Nanobody design against a bacterial alpha-mannosidase

Target, bacterial alpha-mannosidase (possibly one domain): MFNQALVIEAVKLAEDGSGDVIVRLYESLGERSTGLITANFESRMVQSVDLLERPVEAPGVKPGVGAAELTLRPFQLVTLRFSR

Starting nanobody, numbered sequentially along the chain: QVQLQESGGGLVQPGGSLRLSCAASGFTSSNYAVGWFRQAPGKEREFVAASNWNGRNTNYADSVKGRFTISTDNAKNTVYLQMNSLNSGDTAVYYCAATNNGIVIFFDESQYDYWGQGTQVTVSS

The two are predicted to dock like this:
Amino acid sequence: MFNQALVIEAVKLAEDGSGDVIVRLYESLGERSTGLITANFESRMVQSVDLLERPVEAPGVKPGVGAAELTLRPFQLVTLRFSR
Amino acid sequence: QVQLQESGGGLVQPGGSLRLSCAASGFTSSNYAVGWFRQAPGKEREFVAASNWNGRNTNYADSVKGRFTISTDNAKNTVYLQMNSLNSGDTAVYYCAATNNGIVIFFDESQYDYWGQGTQVTVSS
Repeated sequence: MFNQALVIEAVKLAEDGSGDVIVRLYESLGERSTGLITANFESRMVQSVDLLERPVEAPGVKPGVGAAELTLRPFQLVTLRFSR
Repeated sequence: QVQLQESGGGLVQPGGSLRLSCAASGFTSSNYAVGWFRQAPGKEREFVAASNWNGRNTNYADSVKGRFTISTDNAKNTVYLQMNSLNSGDTAVYYCAATNNGIVIFFDESQYDYWGQGTQVTVSS
């Protein structure tokens, strides 16, 4: 089986009914992993959030328009909010 | 229904350039990500470049950054990979890939549902 460096664990709609998309992912190989995660739908901002879906700074997450650049530590868990 | 077919591969000298094309058909919307992967003999397939179809976001493997450019042409339903300053390490079969997943990690080949047959690129001194 080919191992993925970054694994999407869950995708759901934001609890506030805004239509924003919440994505939870983690680094799975035990290495520093750099990559881009993006939406194929129109999205304004992609940023890290806490368990209450509120914006928070997270190590290795560079927020951006329609995408976030990720440089995650081994086994780091990140929650992202894709604003619509 | 979605089909991808690569073309433009061939033999090229070191330092040369080549443009690969990937004809796409069966897409029902522009909500796709497209990418190029390559596989050298005896090695695992590796990420080269990817983009949202509309060009909003683009990503490259470090080994090709600054030398390769991915682009799309909506009028022709075609994905291109412009490869400049080629060296022997670029010798491989190049595959075009696509996905309509809403969220995509560009370098992760498991994200892509549709694949072409591959085109051979050989860089020989």

Every structure and outcome here is a computer prediction, and none is a laboratory measurement.

Step 1 changes the binder's Asn59, a CDR2 residue resting on target Leu36, to Phe. Under this change, predicted affinity stays about level, and the starting design remains the baseline. The ring covers target Gly35 as well as Leu36, but the extra contact seems to add little.

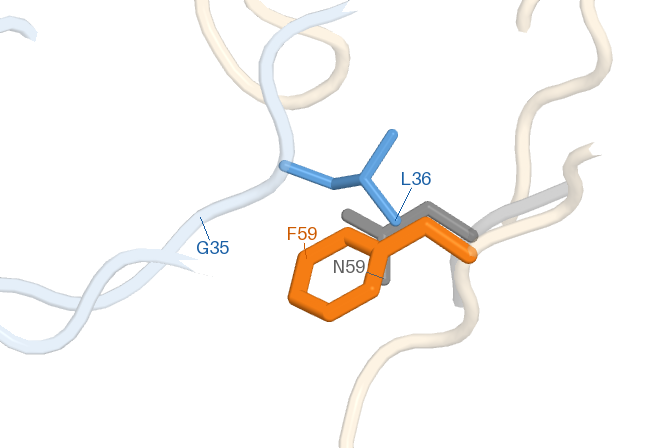
Asn59 to Phe beside target Gly35 and Leu36, with the old side chain gray, the new one orange and target residues blue. In every panel, a dashed line is a polar contact in that particular model; the text counts only contacts that most of the models share.

Step 2 repeats Asn59 to Phe and adds Asn100 to Met and Asn101 to Gln in CDR3. Asn100 grazes target Asn40, and Asn101 hydrogen-bonds to it through the backbone. The set is predicted to leave the binder about as potent as the baseline, and is not kept. Phe59 sits as in step 1, and both Asn40 contacts persist, plausibly because neither depends much on the side chain.

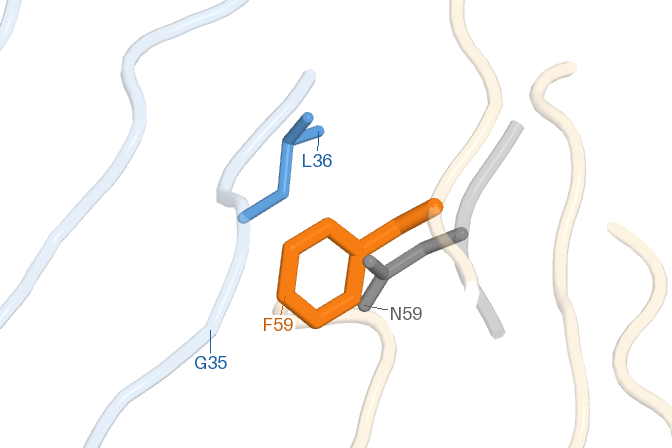
Asn59 to Phe in step 2, with target Gly35 and Leu36.

Step 3 changes Ile103 to Leu and Phe107 to Thr, both in CDR3. Ile103 sits in a hydrophobic pocket formed by target Ile8, Val23, Ile37, Ala39, Phe41 and Phe82, while Phe107 lies on target Leu6 and Gly35. This variant falls far below the baseline in modelled binding and is dropped. It cannot be placed reliably on the target, so its contacts offer no explanation.

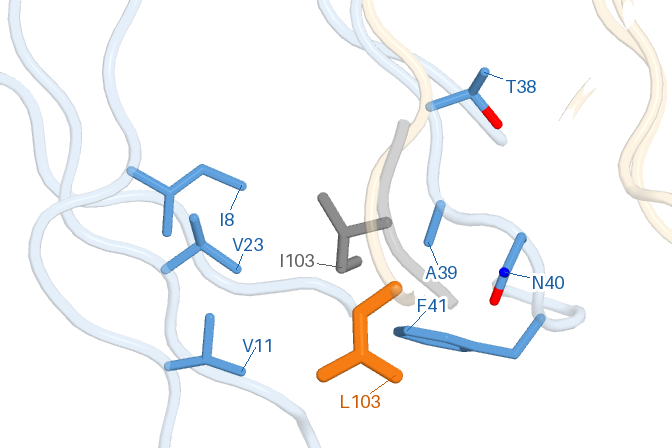
Ile103 to Leu among target Ile8, Val11, Val23, Ala39 and Phe41.

Step 4 makes the pocket change, Ile103 to Leu, alone. Predicted affinity moves downward, and Ile stays. The pose is again uncertain. Since Leu matches Ile in size and greasiness, shape may be what counts: Ile branches at the beta carbon, which suits an extended backbone.

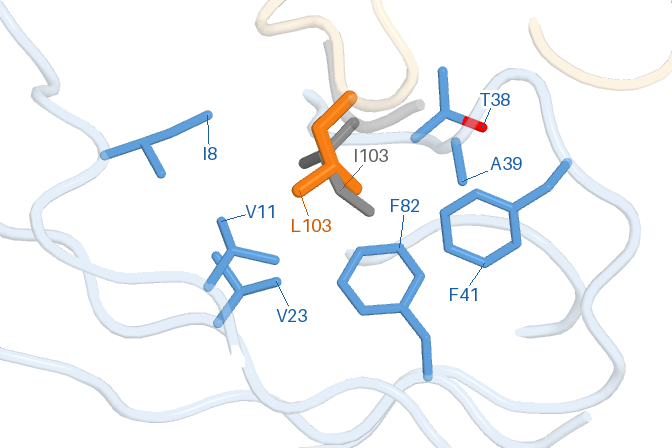
Ile103 to Leu with target Ile8, Val23, Phe41 and Phe82.

Step 5 changes Asn31, a CDR1 residue that only brushes target Asn40, to Ala. This is expected to make the binder less potent than the baseline, and is discarded. Ala31 settles against Asn40 and forms a backbone hydrogen bond to it, while binder Asn57 leaves target Ala67. These contacts do not clearly explain the decline.

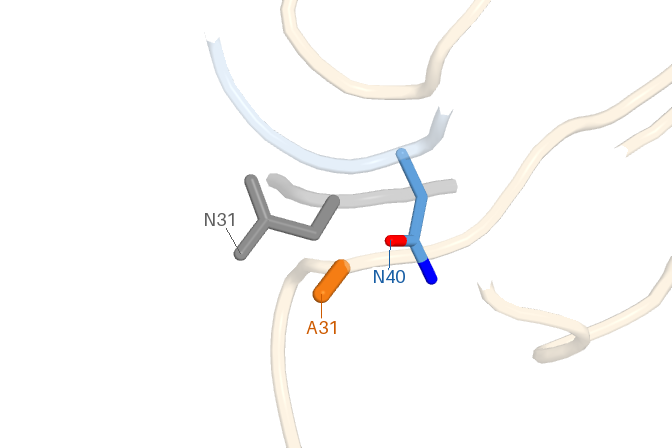
Asn31 to Ala beside target Asn40.

Step 6 changes Ile103 to Ala in the pocket and Val104 to Met next door, where the binder's backbone pairs with that of target Thr38. The variant greatly underperforms the baseline in predicted binding and is dropped. No dependable pose emerges. Ala may leave the pocket underfilled, but Met104 could share the blame.

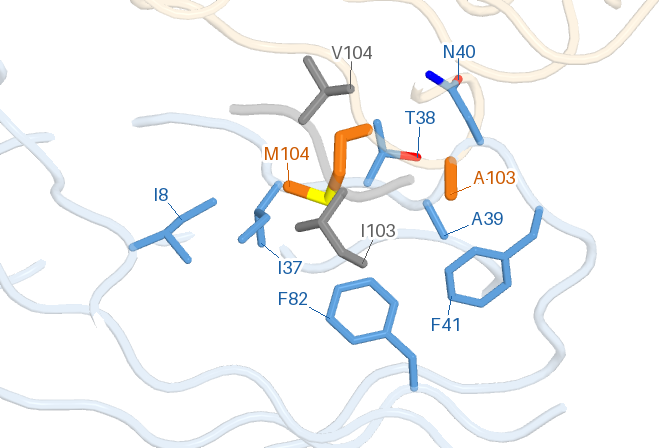
Ile103 to Ala and Val104 to Met, laid onto the earlier design's pose, near target Ile37, Thr38, Phe41 and Phe82.

Step 7 changes Ile103 to Thr and Phe106 to Leu. In CDR3, Phe106 pairs backbones with target Leu36 and leans on Leu36 and Thr38. Under these changes, computed affinity moves upward, and the variant becomes the baseline. Leu106 keeps the ring's contacts, while Thr103 reaches only target Val23, Phe41 and Phe82. Binder Asn52 gains packing on target Thr38, and binder Trp53 engages target Asn40 and Phe41. Thr may be tolerated because it is beta-branched, though this step cannot separate the two changes.

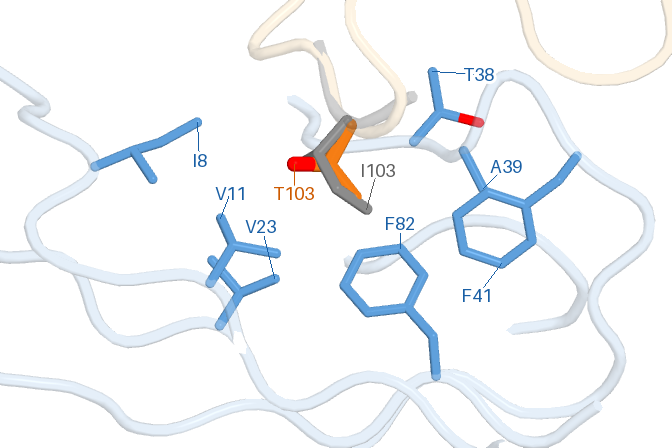
Ile103 to Thr among target Ile8, Val23, Phe41 and Phe82.

Step 8 returns Thr103, which touches target Val23, Phe41 and Phe82, to Ile. The binder is predicted to become more potent, and this is the new baseline. Ile regains target Ile37 and Ala39, probably suiting the oily pocket better than the smaller, polar Thr. Only Phe106 to Leu now differs from the start, so it earns the credit for the gain so far, although its similar contacts do not show why.

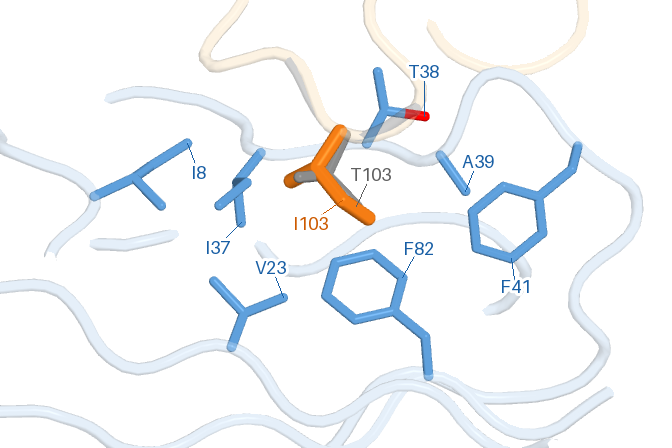
Thr103 to Ile with target Val23, Ile37, Ala39, Phe41 and Phe82.

Step 9 changes Trp53 to Arg in CDR2, with Glu109 to Arg and Gln111 to Gly in CDR3. Trp53 lies across target Asn40, Phe41 and Glu42, Glu109 has no lasting partner, and Gln111 skims target Gln4 and Ile8. The variant trails the baseline in modelled binding and is not kept. Arg109 reaches target Phe2 and Gly111 makes no stable contact. Arg53 retains only a backbone bond to target Asn40, and binder Asn31 loses its bond there. Removing the broad indole is a plausible cost.

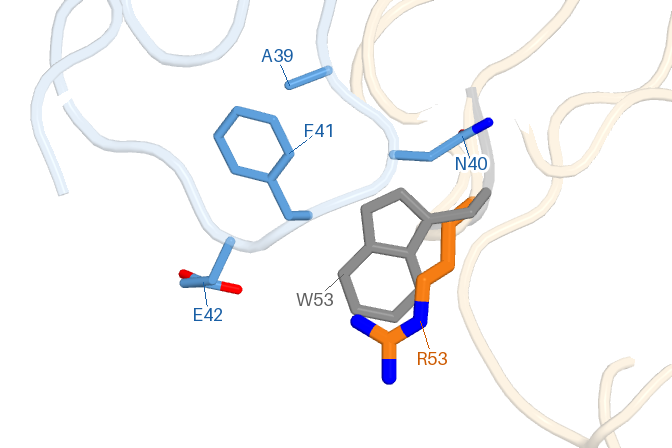
Trp53 to Arg beside target Asn40, Phe41 and Glu42.

Step 10 changes Asp108, a CDR3 residue hydrogen-bonded to target Gln4, to Thr. Predicted affinity hardly moves, so Asp stays. Thr108 rests against Gln4 without the bond, suggesting that the bond is dispensable.

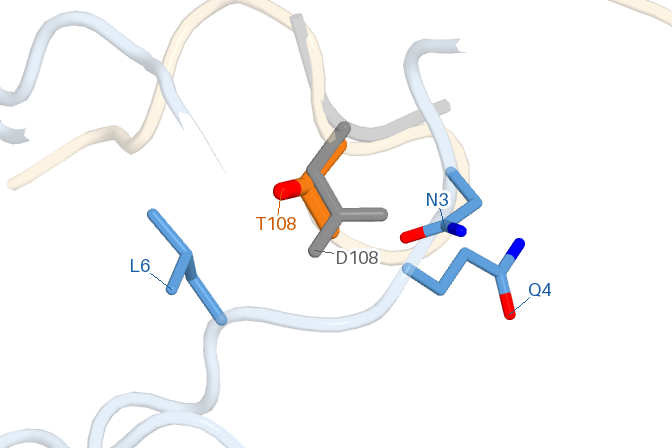
Asp108 to Thr near target Asn3, Gln4 and Leu6.

Step 11 combines Asn59 to Phe, Phe107 to Ser and Glu109 to Met. Asn59 touches target Leu36, Phe107 covers target Leu6, Thr34 and Gly35, and Glu109 is unengaged. Together they are predicted to make the binder far more potent, and all three enter the baseline. Phe59 spans target Gly35 and Leu36, Ser107 only grazes the surface, and Met109 lies on target Phe2. Binder Ile103 now reaches target Val11, and binder Asn100 replaces Trp53 and Asn101 in bonding to target Asn40. Nonpolar Met plausibly suits the Phe2 ring better than charged Glu, and Ser107 may make room for Phe59, which did little alone. No single change can be credited.

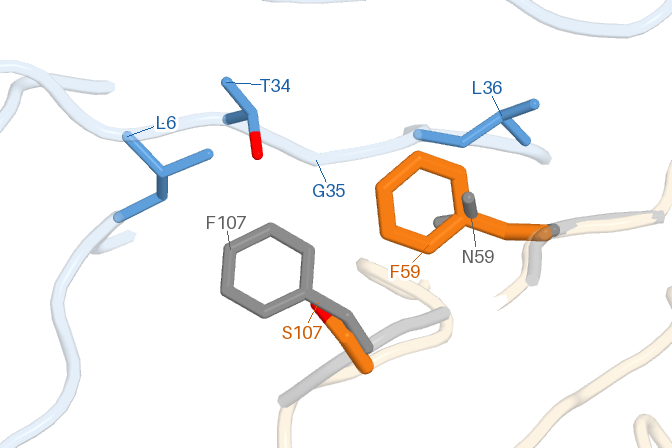
Phe107 to Ser and Asn59 to Phe with target Leu6, Thr34, Gly35 and Leu36.

Step 12 changes Asn31 to Tyr and Ile105 to Ser. Asn31 now hydrogen-bonds to the backbone of target Asn40, and Ile105 in CDR3 nestles among target Leu6, Ile8 and Ile37. The variant falls far short of the baseline in computed binding and is dropped. Both new residues make only glancing contact, and binder Ile103 loses target Ile37. A small polar Ser probably leaves the hydrophobic patch uncovered, though the lost Asn31 bond may matter too.

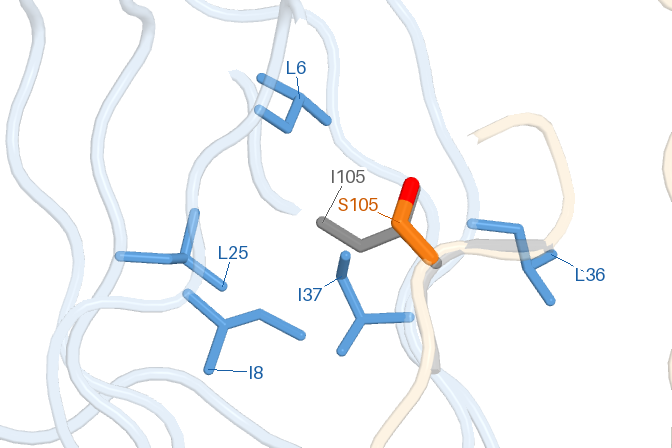
Ile105 to Ser among target Leu6, Ile8 and Ile37.

Step 13 changes Val104 to Thr and Asp108 to Met, which rest on target Thr38 and Gln4 respectively. Under this pair, predicted affinity is essentially unchanged, and neither is kept. Thr104 loses the packing but holds the backbone pairing, perhaps helped by its Val-like shape. Met108 spreads over target Gln4, Ala5 and Leu6 without evident net benefit.

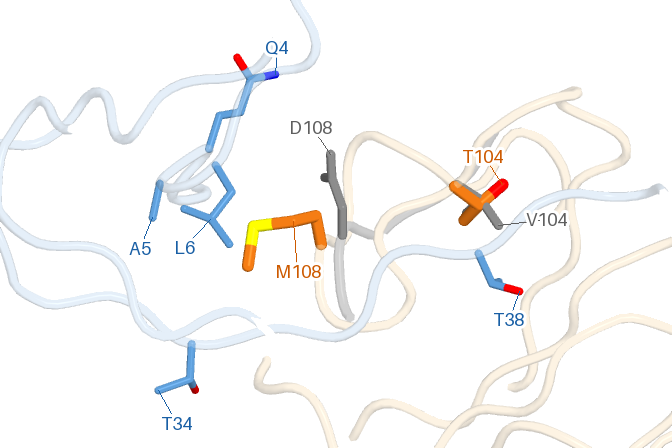
Asp108 to Met and Val104 to Thr with target Gln4, Ala5, Leu6 and Thr38.

Step 14 changes Asn57 to Leu and Leu106 to Ala. Asn57, in CDR2, hydrogen-bonds to the backbone of target Val65 and touches Gly66 and Ala67 in that loop, while Leu106 covers target Leu36 and Thr38. The binder is expected to be far less potent, and the baseline stands. Leu57 loses hold of the target, and Ala106 keeps only its backbone pairing. Either loss could be responsible, since Leu has no polar side-chain group and Ala is too short to cover the strand.

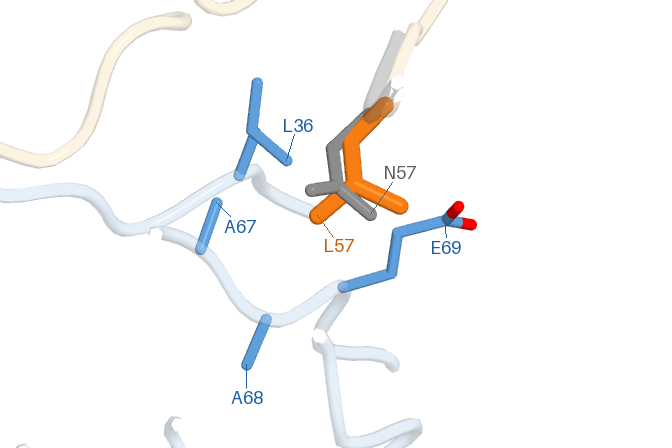
Asn57 to Leu, with the old binder laid onto the new pose, near target Leu36, Ala67 and Glu69.

Step 15 changes Ser110, a CDR3 residue hydrogen-bonded to target Gln4, to Thr. The variant roughly matches the baseline in predicted binding, and Ser stays. Thr110 merely brushes target Phe2 and Gln4, again suggesting that a bond to Gln4 is worth little.

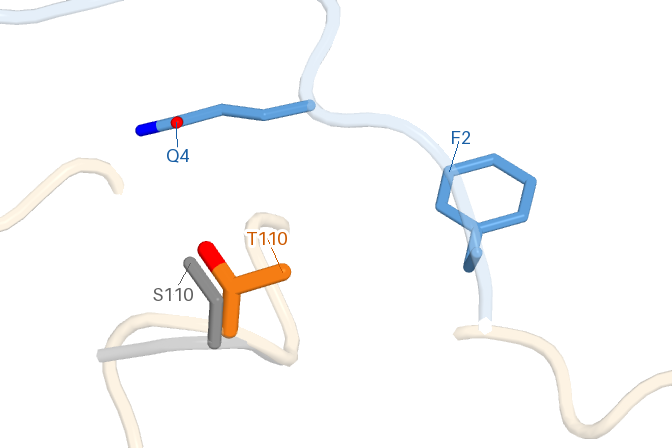
Ser110 to Thr beside target Phe2 and Gln4.

Step 16 changes Thr58, a CDR2 residue in faint contact with target Leu36, to Ile. Computed affinity stays about where it was, and the change is not kept. Ile58 is just as peripheral, which may be why. Elsewhere, binder Asn52 and Trp53 gain hydrogen bonds while Asn100 and Ile103 lose contacts.

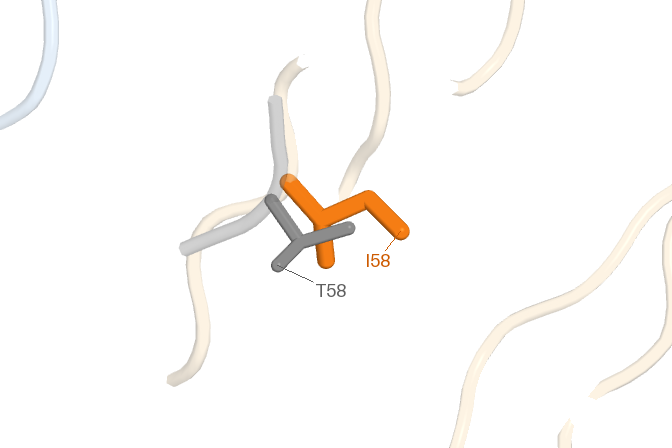
Thr58 to Ile, with no target residue close enough to draw.

Step 17 changes Trp53 to Val and Asn57 to Met. Trp53 covers the target loop from Asn40 to Glu42, and Asn57 holds the one from Val65 to Ala67. The pair is predicted to render the binder much less potent, and is discarded. Val53 scarcely reaches target Asn40, and Met57 touches target Leu36 and Ala67 but lacks the Val65 bond. A looser hold on either loop could explain the drop.

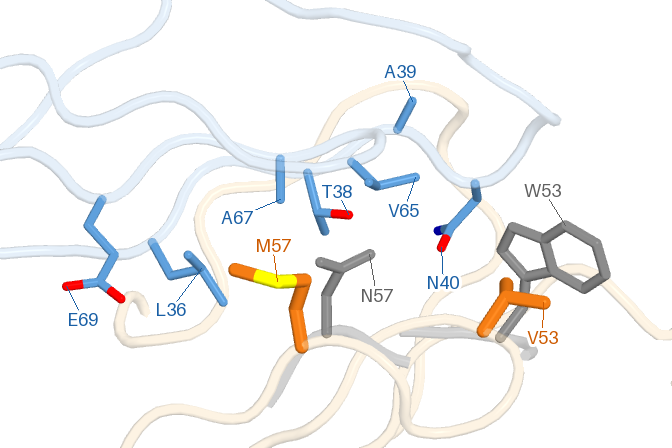
Asn57 to Met and Trp53 to Val with target Leu36, Asn40, Val65 and Ala67.

The best design is the step 11 baseline, predicted to bind far better than the start. It carries Asn59 to Phe, Phe106 to Leu, Phe107 to Ser and Glu109 to Met: QVQLQESGGGLVQPGGSLRLSCAASGFTSSNYAVGWFRQAPGKEREFVAASNWNGRNTFYADSVKGRFTISTDNAKNTVYLQMNSLNSGDTAVYYCAATNNGIVILSDMSQYDYWGQGTQVTVSS

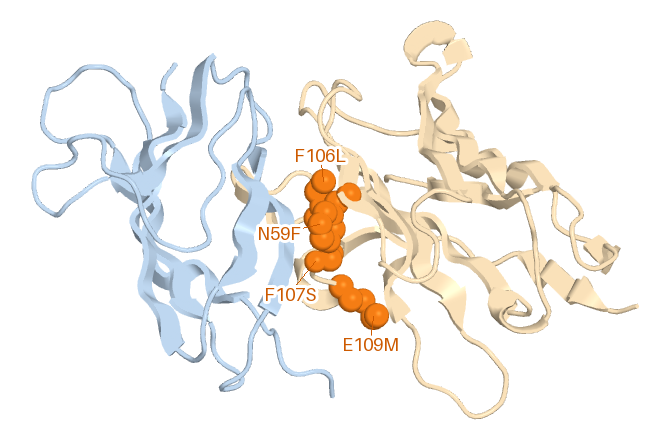
The final complex, with the target pale blue, the binder pale orange and side chains that differ from the start as orange spheres.

The predictions favor a binder whose CDR3 runs along the target as an extra strand, with Gly102, Val104 and Leu106 pairing backbones with target Asn40, Thr38 and Leu36. Hydrophobic side chains appear to anchor it: Ile103 in the pocket around target Val23, Phe41 and Phe82, and Ile105 over target Leu6, Ile8 and Ile37. Binder position 103 prefers Ile to Leu or Thr, and 106 prefers Leu to Phe.

Around that core, the favored binder keeps a broad aromatic at 53 and hydrogen-bonding Asn at 31 and 57, and takes Phe59, Ser107 and Met109 as a set. The changes tried at binder positions 58, 100, 101, 108 and 110 make little difference. The predictions argue against shrinking binder residues 103, 105 or 106 to Ala or Ser and against replacing Trp53 or Asn57, although that evidence comes from combined changes.